Substitutions in a minibinder against a Puppervirus DUF7352 protein

A binder for this site has to solve a problem of mixed chemistry. On the DUF7352 domain-containing protein from Puppervirus, strands bearing leucines run beside loops rich in prolines and charged residues. Covering the nonpolar side chains is favorable, but any polar group stripped of water along the way needs a new partner.

Target sequence: MSNVILKYRALIAYDMPILSPGGRIVRWLSAAIQEPELPKLVTLWAEVEEEPQDAPGSAPDVTVLGRFTGAPLLGNEGAHIATVTSGGHTWHLFSPRDPEYHFVDPYRPSDSFRPTGFHKP

Starting binder, 91 residues: SLKLLSKKELKKALKKLDMEGLLEFIKVAVVKIIEAEEMIASGDDSDKTQSKLDAYKSVGKTLLRVENKGNPSKKELAKAFKAFLKVIDND

Predicted structure:
């Protein structure tokens, strides 16, 4: 089966969960701000190996990393996806260096390592 | 300026259950999240403000998950819209 190009929307943040991707992200292609009035809402495009039709939702959520200009890198950044301008700020989007990096749900009580979950622009 | 649907207009979206309505819910969610983040950044970081942010992030994630599926059922749209409206009702 051939791969497809799919579109995803996410809120720009240091950890950006891409929810229900519908398949395995083979590679990220690009990203853009499509609604300038919604400065944190980014569109991303990826080449995707789609999940089986008889197992919808079987592909796990994935993470994209957002870094603004001037902030130090955290060291978990892999390949650069795109650079976008959002609300007067420039954000650099990366895939994680570890392909097994997964978004950790901030509301799980047993996750004592949880980030705060918001980013000040 | 951004035109957002009112709560009454969002409730009407339950009658159509389509991707156009989903976009309108996403727009409101994004604005509510930004407003709460701005309150926290300006020093209003109370438990109430943080709870509001967490609630809108949670239902916003649900809306985005449904959108990312690309062909959500009307049941999936209704569940996401109703969850969002509960957050609005408690705000």
């Amino acid at each position: 089966m051939s791969n497809v190009i799919l579109k995803y929307r996410a809120l720009i943040a240091y950890d950006m969960p891409i929810l229900s991707p519908g398949g395995r992200i083979v590679r990220w292609l690009s990203a853009a701000i499509q609604e300038p009035e919604l400065p944190k809402l980014v569109t991303l495009w990826a080449e995707v190996e789609e999940e089986p039709q008889d197992a919808p939702g079987s592909a796990p959520d994935v993470t994209v990393l957002g870094r603004f200009t001037g902030a130090p890198l955290l060291g978990n950044e892999g390949a650069h996806i795109a650079t976008v301008t959002s609300g007067g700020h420039t954000w650099h989007l990366f895939s994680p260096r570890d392909p097994e990096y997964h978004f950790v749900d901030p509301y799980r009580p047993s996750d004592s390592f949880r980030p705060t979950g918001f980013h000040k622009p | 300026s951004l035109k957002l649907l009112s709560k009454k207009e969002l409730k009407k979206a339950l009658k159509k259950l389509d991707m156009e309505g989903l976009l309108e819910f996403i727009k409101v969610a994004v604005v509510k999240i930004i407003e709460a983040e701005e309150m926290i950044a300006s020093g209003d970081d109370s438990d109430k403000t943080q709870s509001k942010l967490d609630a809108y992030k949670s239902v916003g994630k649900t809306l985005l998950r449904v959108e990312n599926k690309g062909n959500p059922s009307k049941k999936e749209l209704a569940k996401a819209f109703k969850a969002f409206l509960k957050v609005i009702d408690n705000d």

Every structure and binding outcome here comes from prediction, and none has been measured. The starting binder engages the site mainly through helices 2 and 3. Helix 2 lies against the target's Leu11 and the stretch from Leu38 to Leu41, while helix 3 touches the target's Tyr107, Leu19, Ser20, Arg9 and Tyr8. Substitutions are always in the binder. Each variant is built on, and compared with, the working design, meaning the best one so far.

Arg65Ile/Asn68Asp is predicted to weaken binding greatly. In helix 3 of the starting binder, Arg65 rests on the target's Leu19 and Ser20, hydrogen bonds to Ser20 and forms a salt bridge with Asp61. Binder Asn68 touches the target's Tyr8 and hydrogen bonds to the backbone of Arg9 and Leu19. The variant has no reliable bound arrangement. Both substitutions remove hydrogen bond donors, and either could be responsible.

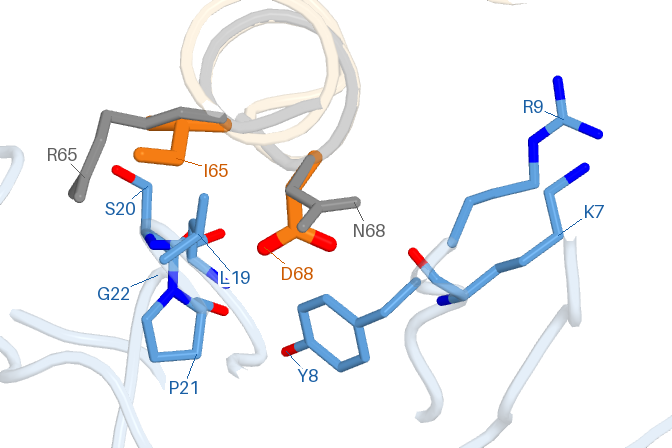
Arg65Ile/Asn68Asp laid onto the earlier design's pose near the target's Tyr8, Arg9, Leu19 and Ser20, with old side chains in gray, new ones in orange and target residues in blue. The close-ups each come from a single predicted structure, whose polar contacts are dashed; the text goes by what most predictions agree on, which may be fewer bonds.

With Lys27Ile, predicted affinity falls. Binder Lys27, in helix 2, lies against the target's Leu38, and with isoleucine there the complex cannot be modelled with confidence. Lysine's long, flexible stem may cover a leucine in a way that a shorter, branched side chain cannot.

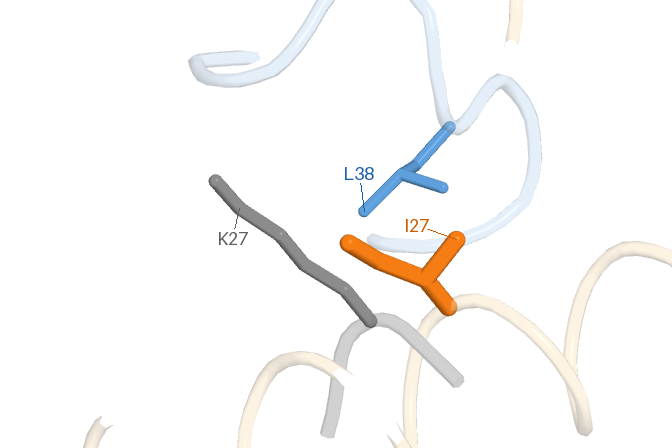
Lys27Ile beside the target's Leu38.

Predicted binding is weaker for Asp54Tyr/Leu64Gln, both in helix 3. Binder Asp54 touches the target's Tyr107 and makes a backbone hydrogen bond with it, whereas the new tyrosine leans on Arg108. Binder Leu64 trades its packing against the target's Arg9 for a glutamine hydrogen bond to that residue's backbone, and the binder shifts. A new hydrogen bond evidently does not guarantee a gain.

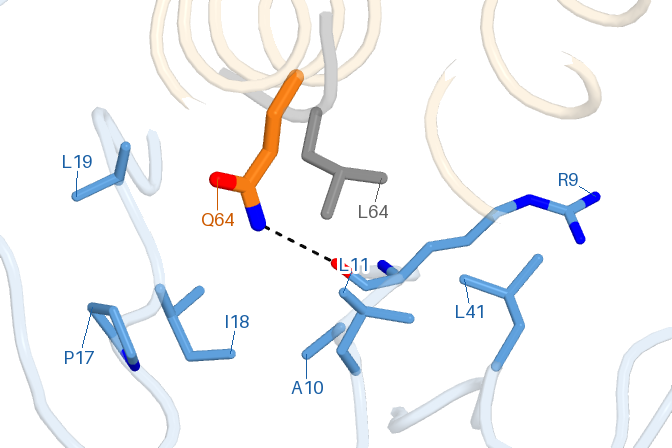
Leu64Gln among the target's Arg9, Ala10, Leu11 and Leu19.

Glu37Ser/Ile40Val lowers predicted affinity. In helix 2, binder Glu37 forms a salt bridge with the target's Lys40, which a short, neutral serine cannot replace. Binder position 40 has no lasting contact with either side chain. The binder moves, and its Arg65 loses the hydrogen bond to the target's Ser20. The missing salt bridge is the likelier cause, though it is not tested alone.

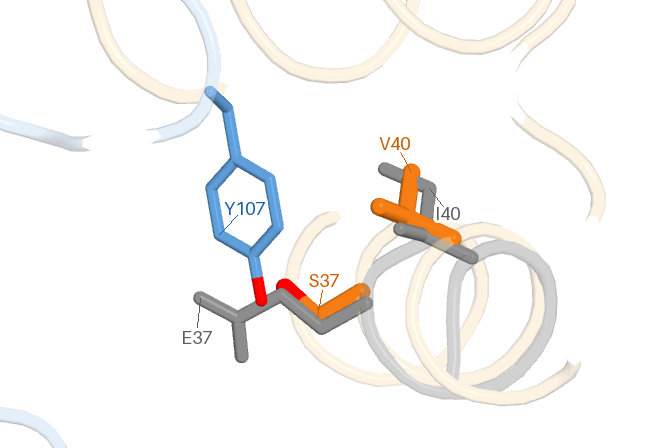
Glu37Ser/Ile40Val near the target's Tyr107, with the old binder laid onto the new pose.

For Asn68Asp alone, predicted affinity decreases sharply, and no dependable pose emerges. Aspartate has nearly the shape of asparagine but lacks the amide group that donates hydrogen bonds. Against the target's backbone at Arg9 and Leu19, it probably places a negative charge where a donor is needed. This substitution would be enough to explain the earlier result with Arg65Ile/Asn68Asp.

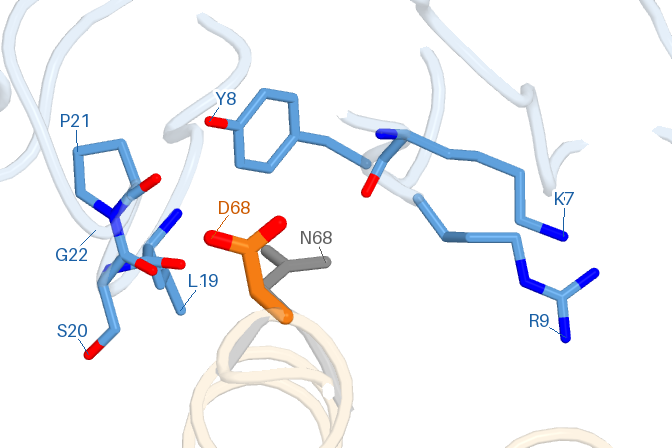
Asn68Asp laid onto the earlier design's pose, near the target's Tyr8, Arg9 and Leu19.

Arg65Leu is predicted to weaken binding. The leucine still touches the target's Leu19, but the contact and hydrogen bond with Ser20 and the salt bridge with Asp61 disappear, and the binder repositions. Arginine appears to contribute through its charged tip as well as its nonpolar stem.

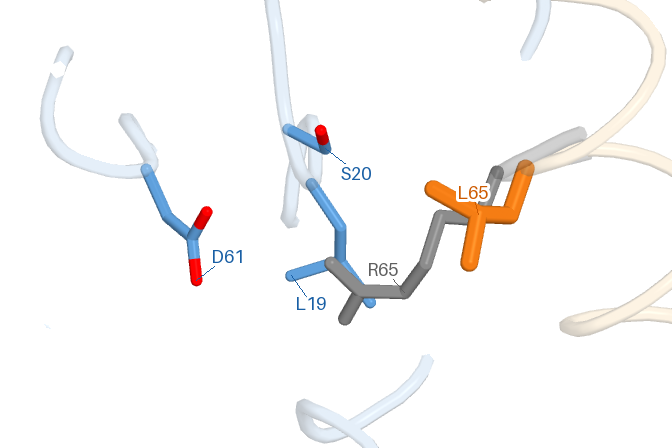
Arg65Leu with the target's Leu19, Ser20 and Asp61.

Predicted affinity decreases with Leu23His/Glu67Arg. Binder Leu23, in helix 2, only grazes the target's Arg9 and Glu35, while Glu67 in helix 3 forms a salt bridge with Arg9. The variant's placement on the target is uncertain. Reversing the charge opposite an arginine plausibly turns attraction into repulsion, although the histidine may contribute.

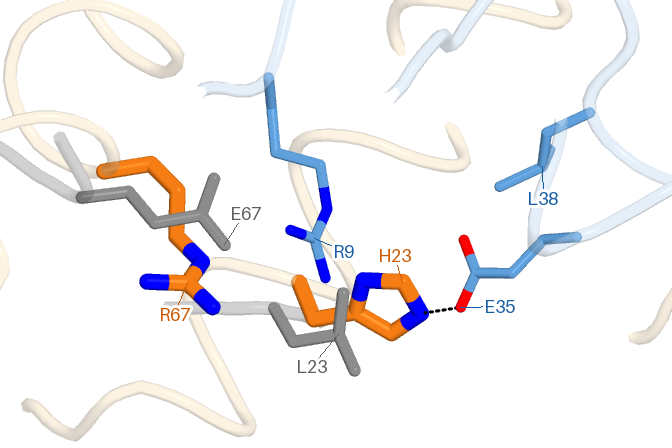
Leu23His/Glu67Arg near the target's Arg9, Glu35 and Leu38.

With Lys57Val, predicted affinity rises substantially. Binder Lys57, in helix 3, has no persistent target contact, whereas valine sits against the target's Tyr107. The binder adjusts its position, and its Leu64 gains contact with the target's Leu11. A compact nonpolar group seems to suit the tyrosine better than a mobile charged one. This variant becomes the working design.

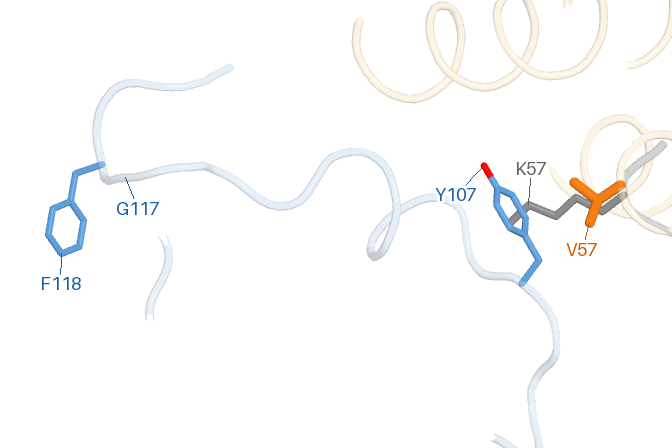
Lys57Val with the target's Tyr107, Gly117 and Phe118.

Val30Met/Glu37Ser makes predicted binding much weaker. In helix 2 of the working design, Val30 fits against the target's Leu38 and Leu41, and methionine keeps Leu38 but exchanges Leu41 for Leu11. Binder Glu37 now hydrogen bonds to the target's Tyr107 as well as pairing with Lys40. Serine does neither and merely brushes Pro109. Binder Leu64 also loses the target's Leu11, so the damage may have several sources.

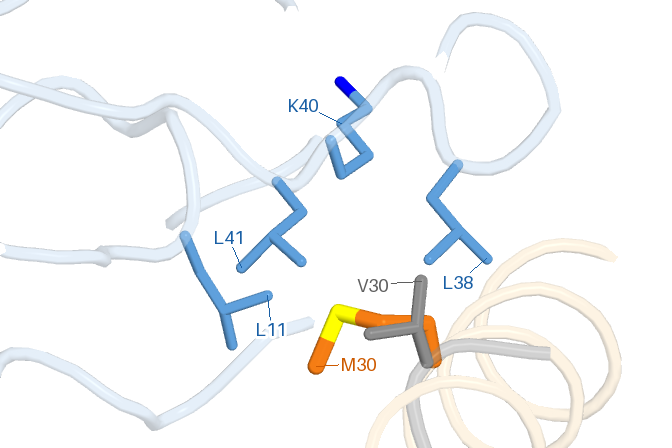
Val30Met among the target's Leu11, Leu38, Lys40 and Leu41.

A large fall in predicted affinity accompanies Val30Phe/Glu37Ala, which has no convincing docked structure. Phenylalanine may be too bulky for the space valine fills beside the target's Leu38 and Leu41, and alanine offers no polar partner to Lys40 or Tyr107. The two effects cannot be separated.

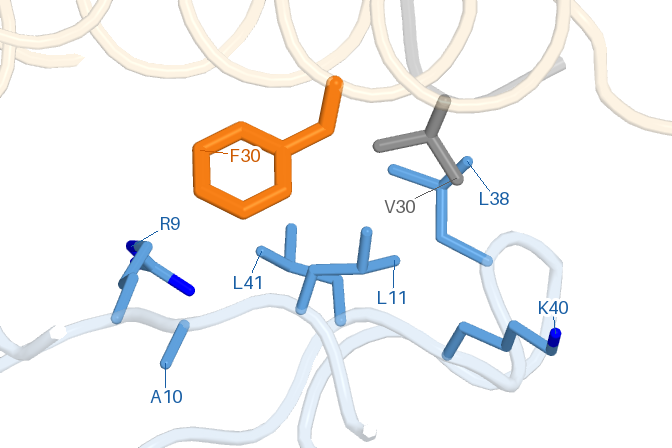
Val30Phe near the target's Leu11, Leu38 and Leu41.

Predicted binding is weaker with Leu2Tyr. From a loop at the binder's N terminus, Leu2 touches the target's Glu37 and Leu38, but tyrosine retains only Glu37. Elsewhere, binder Val30 gains the target's Leu11 and binder Glu67 packs against Arg9, while binder Leu64 loses Ala10 and Leu11. The flat ring may fit the target's Leu38 less well than leucine does.

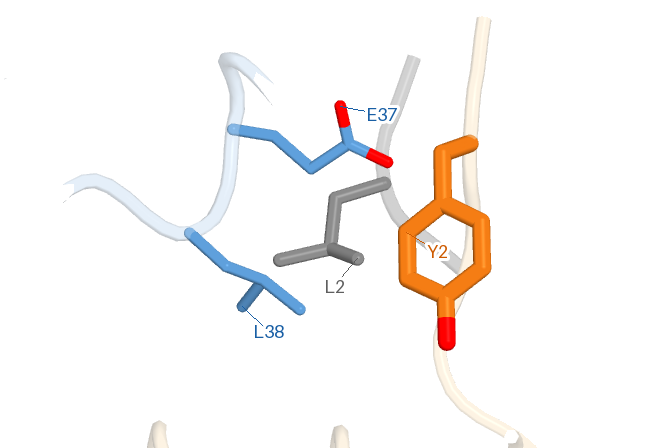
Leu2Tyr beside the target's Glu37 and Leu38.

Glu38Lys/Lys61Arg is predicted to strengthen binding. In helix 3, binder Lys61 touches only the target's Leu19. Arginine keeps that contact, extends over Pro17 and forms a salt bridge with Asp105, while binder Leu53 comes to rest on the target's Tyr107. Binder position 38, in helix 2, makes no sustained contact before or after. The contacts point to the arginine, although an effect of the charge reversal at 38 is not excluded. Both substitutions join Val57 in the working design.

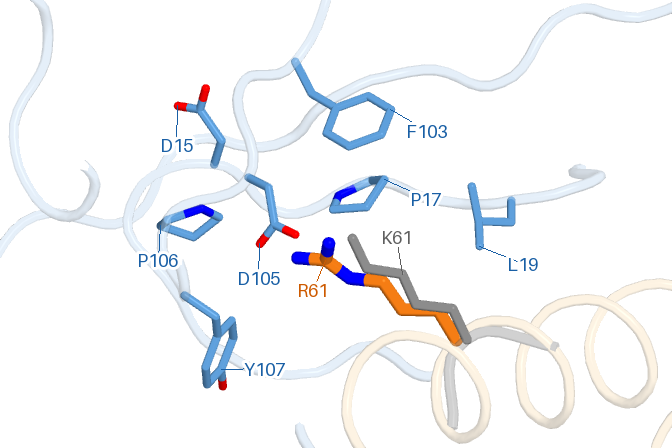
Lys61Arg with the target's Pro17, Leu19, Asp105 and Tyr107.

For Lys27Tyr/Arg61Lys, predicted affinity falls steeply. Binder Tyr27 keeps the contact with the target's Leu38 and adds packing and a hydrogen bond with Glu35. The restored lysine, however, only skims the target's Pro106, giving up Pro17, Leu19 and Asp105. The binder shifts, and its Ile33, Leu53 and Val57 all leave the target's Tyr107. This fits a role for Arg61, but the tyrosine could also be pulling the binder out of place.

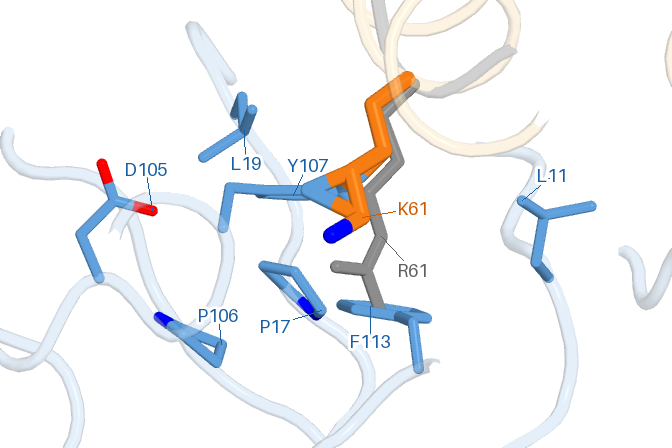
Arg61Lys near the target's Pro17, Leu19, Asp105 and Pro106.

Ile33Asn/Glu67Arg is predicted to weaken binding severely, and it yields no trustworthy pose. Binder Ile33, in helix 2, spans the target's Leu11 and Tyr107, so asparagine would put a polar amide in a nonpolar setting. The arginine again replaces the acidic partner of the target's Arg9. Either change could be costly.

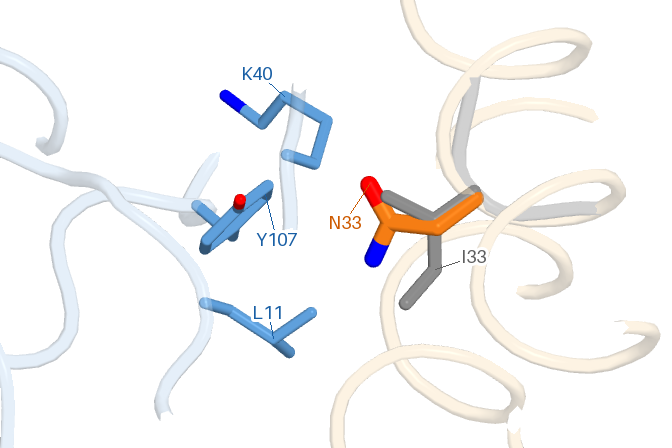
Ile33Asn laid onto the earlier design's pose, near the target's Leu11, Lys40 and Tyr107.

Predicted binding is far weaker for Val30Leu/Arg61Ala, and where the binder sits becomes unclear. Alanine has neither the length to cover the target's Pro17 and Leu19 nor the charge to pair with Asp105. Leucine at binder position 30 may also crowd the target's Leu38 and Leu41, but its share of the loss is unknown.

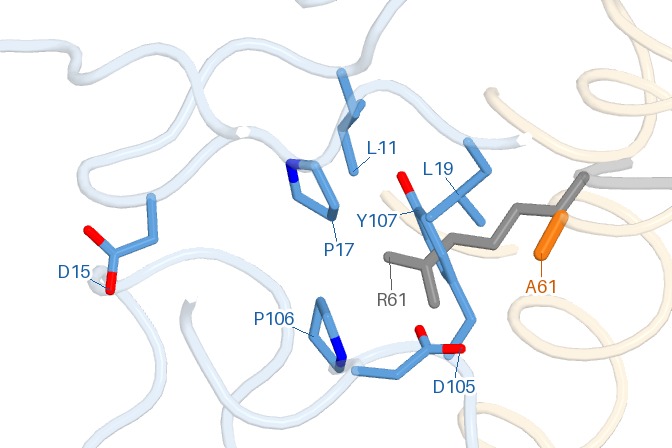
Arg61Ala near the target's Pro17, Leu19 and Asp105.

With Val57Pro/Arg65Phe, predicted affinity decreases greatly. Proline, which tends to disrupt helices, loses valine's contact with the target's Tyr107 and only grazes Leu11. Phenylalanine, like leucine before it, keeps the target's Leu19 but not Ser20 or Asp61. In the altered pose, binder Ile33 and Leu53 part from the target's Tyr107, and binder Arg61 from Leu19.

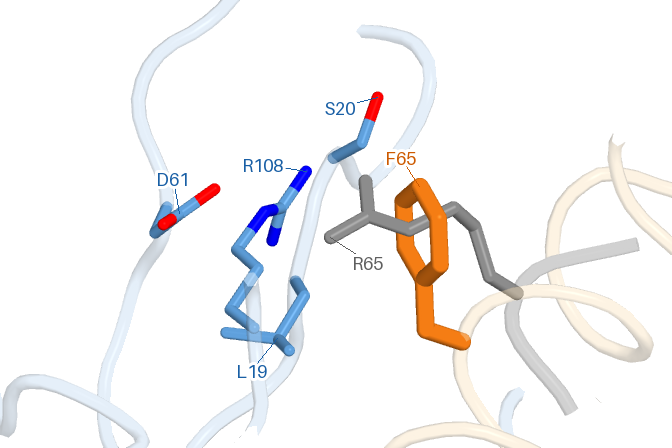
Arg65Phe with the target's Leu19, Ser20 and Asp61.

Val57Leu reduces predicted affinity. The leucine contacts the target's Leu11 in place of Tyr107, and the binder moves. Binder Ile33 and Leu53 lose the target's Tyr107, and binder Leu2 loses the target's Glu37. New contacts, from binder Val30 and Ile33 to the target's Lys40 and from binder Ala55 to Tyr107, apparently do not compensate. Since both side chains are nonpolar, size and shape probably make the difference.

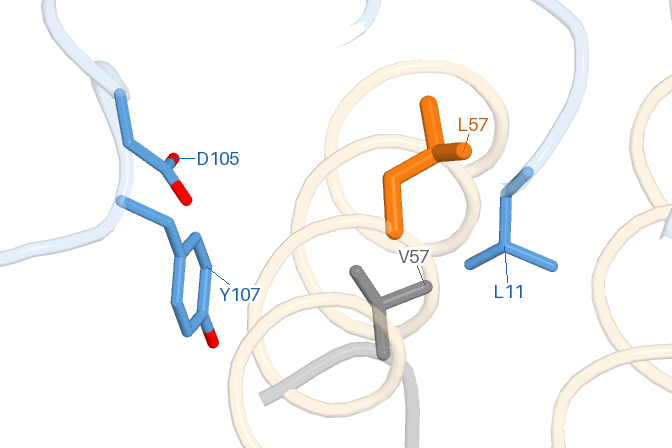
Val57Leu with the target's Leu11, Asp105 and Tyr107.

Arg61Thr is predicted to weaken binding. Threonine touches the target's Tyr107 but gives up Pro17, Leu19 and the salt bridge with Asp105. Binder Ile33 and Leu53 lose the target's Tyr107, and binder Arg65 no longer packs against Ser20. This single substitution supports the idea that Arg61 both makes useful contacts and steadies those around it.

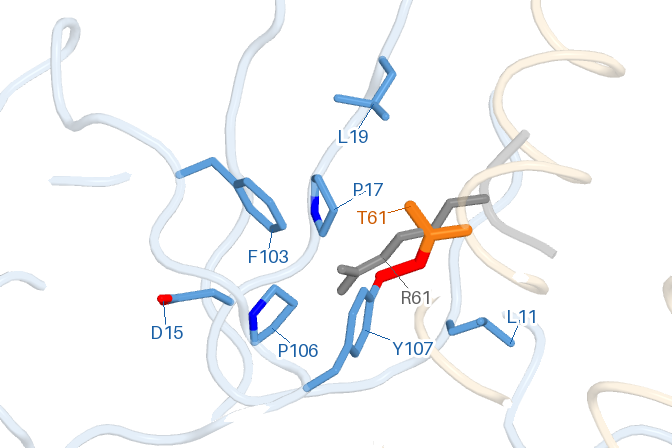
Arg61Thr near the target's Pro17, Leu19 and Tyr107.

Predicted affinity falls a long way with Val57Asn/Leu64Tyr. Asparagine leaves the target's Tyr107 and makes only glancing contact with Ala13. Binder Leu64 lies against the target's Arg9, Ala10 and Leu41, and tyrosine swaps Leu41 for Leu11 while hydrogen bonding to the backbone of Pro17. The displaced binder gains contacts from Val30, Ala55 and Ser58 to the target's Lys40, Tyr107 and Asp105, respectively. However, binder Ile33 and Leu53 lose the target's Tyr107, and binder Arg61 loses Leu19, which may matter more.

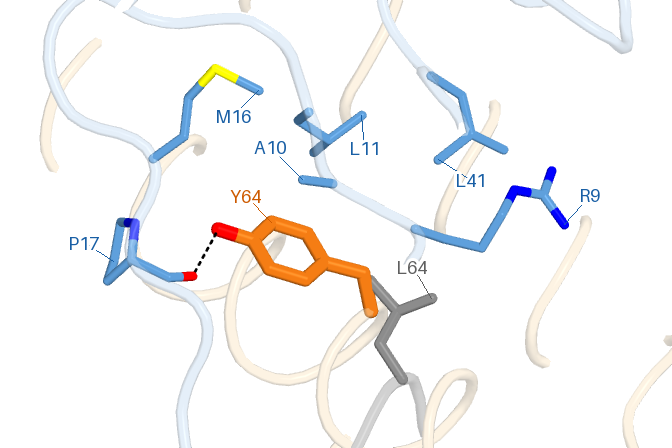
Leu64Tyr among the target's Arg9, Ala10, Leu11, Pro17 and Leu41.

The best design overall carries Glu38Lys/Lys57Val/Lys61Arg. Its predicted binding is much stronger than that of the starting binder, and its interface is modelled with confidence.

Final sequence: SLKLLSKKELKKALKKLDMEGLLEFIKVAVVKIIEAEKMIASGDDSDKTQSKLDAYVSVGRTLLRVENKGNPSKKELAKAFKAFLKVIDND

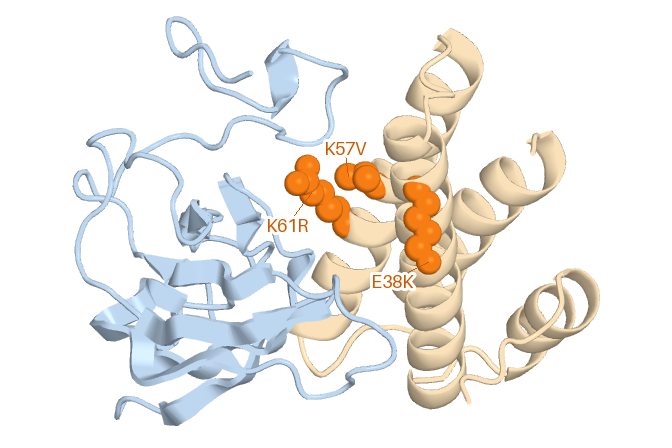
The whole final complex, with the target in pale blue, the binder in pale orange and side chains that differ from the start as orange spheres.

The predictions favor a binder that gathers nonpolar side chains around the target's Tyr107, using Ile33, Leu53 and a compact valine at 57. They also favor covering the target's Leu38 and Leu41 with binder Leu2, Ile26, Val30 and the stem of Lys27, with Leu64 against the target's Arg9, Ala10 and Leu41.

Around this packing, the predictions favor matched polar partners. Arginines at binder positions 61 and 65 lay their stems on the target's Leu19 and pair with Asp105 and Asp61. Binder Asn68 supplies a neutral amide for the target's backbone at Arg9 and Leu19. Acidic side chains at binder positions 37, 54 and 67 meet the target's Lys40, Arg108 and Arg9.

The clearest things to avoid, each tested alone, are aspartate at binder position 68, short uncharged replacements for the arginines, lysine or leucine at 57, isoleucine at 27 and tyrosine at 2. Larger side chains at 30, polar ones at 33 or 64, and loss of the acid at 37 or 67 also look unfavorable, though that evidence comes only from paired substitutions. New contacts are not expected to help when they come at the cost of the packing around the target's Tyr107.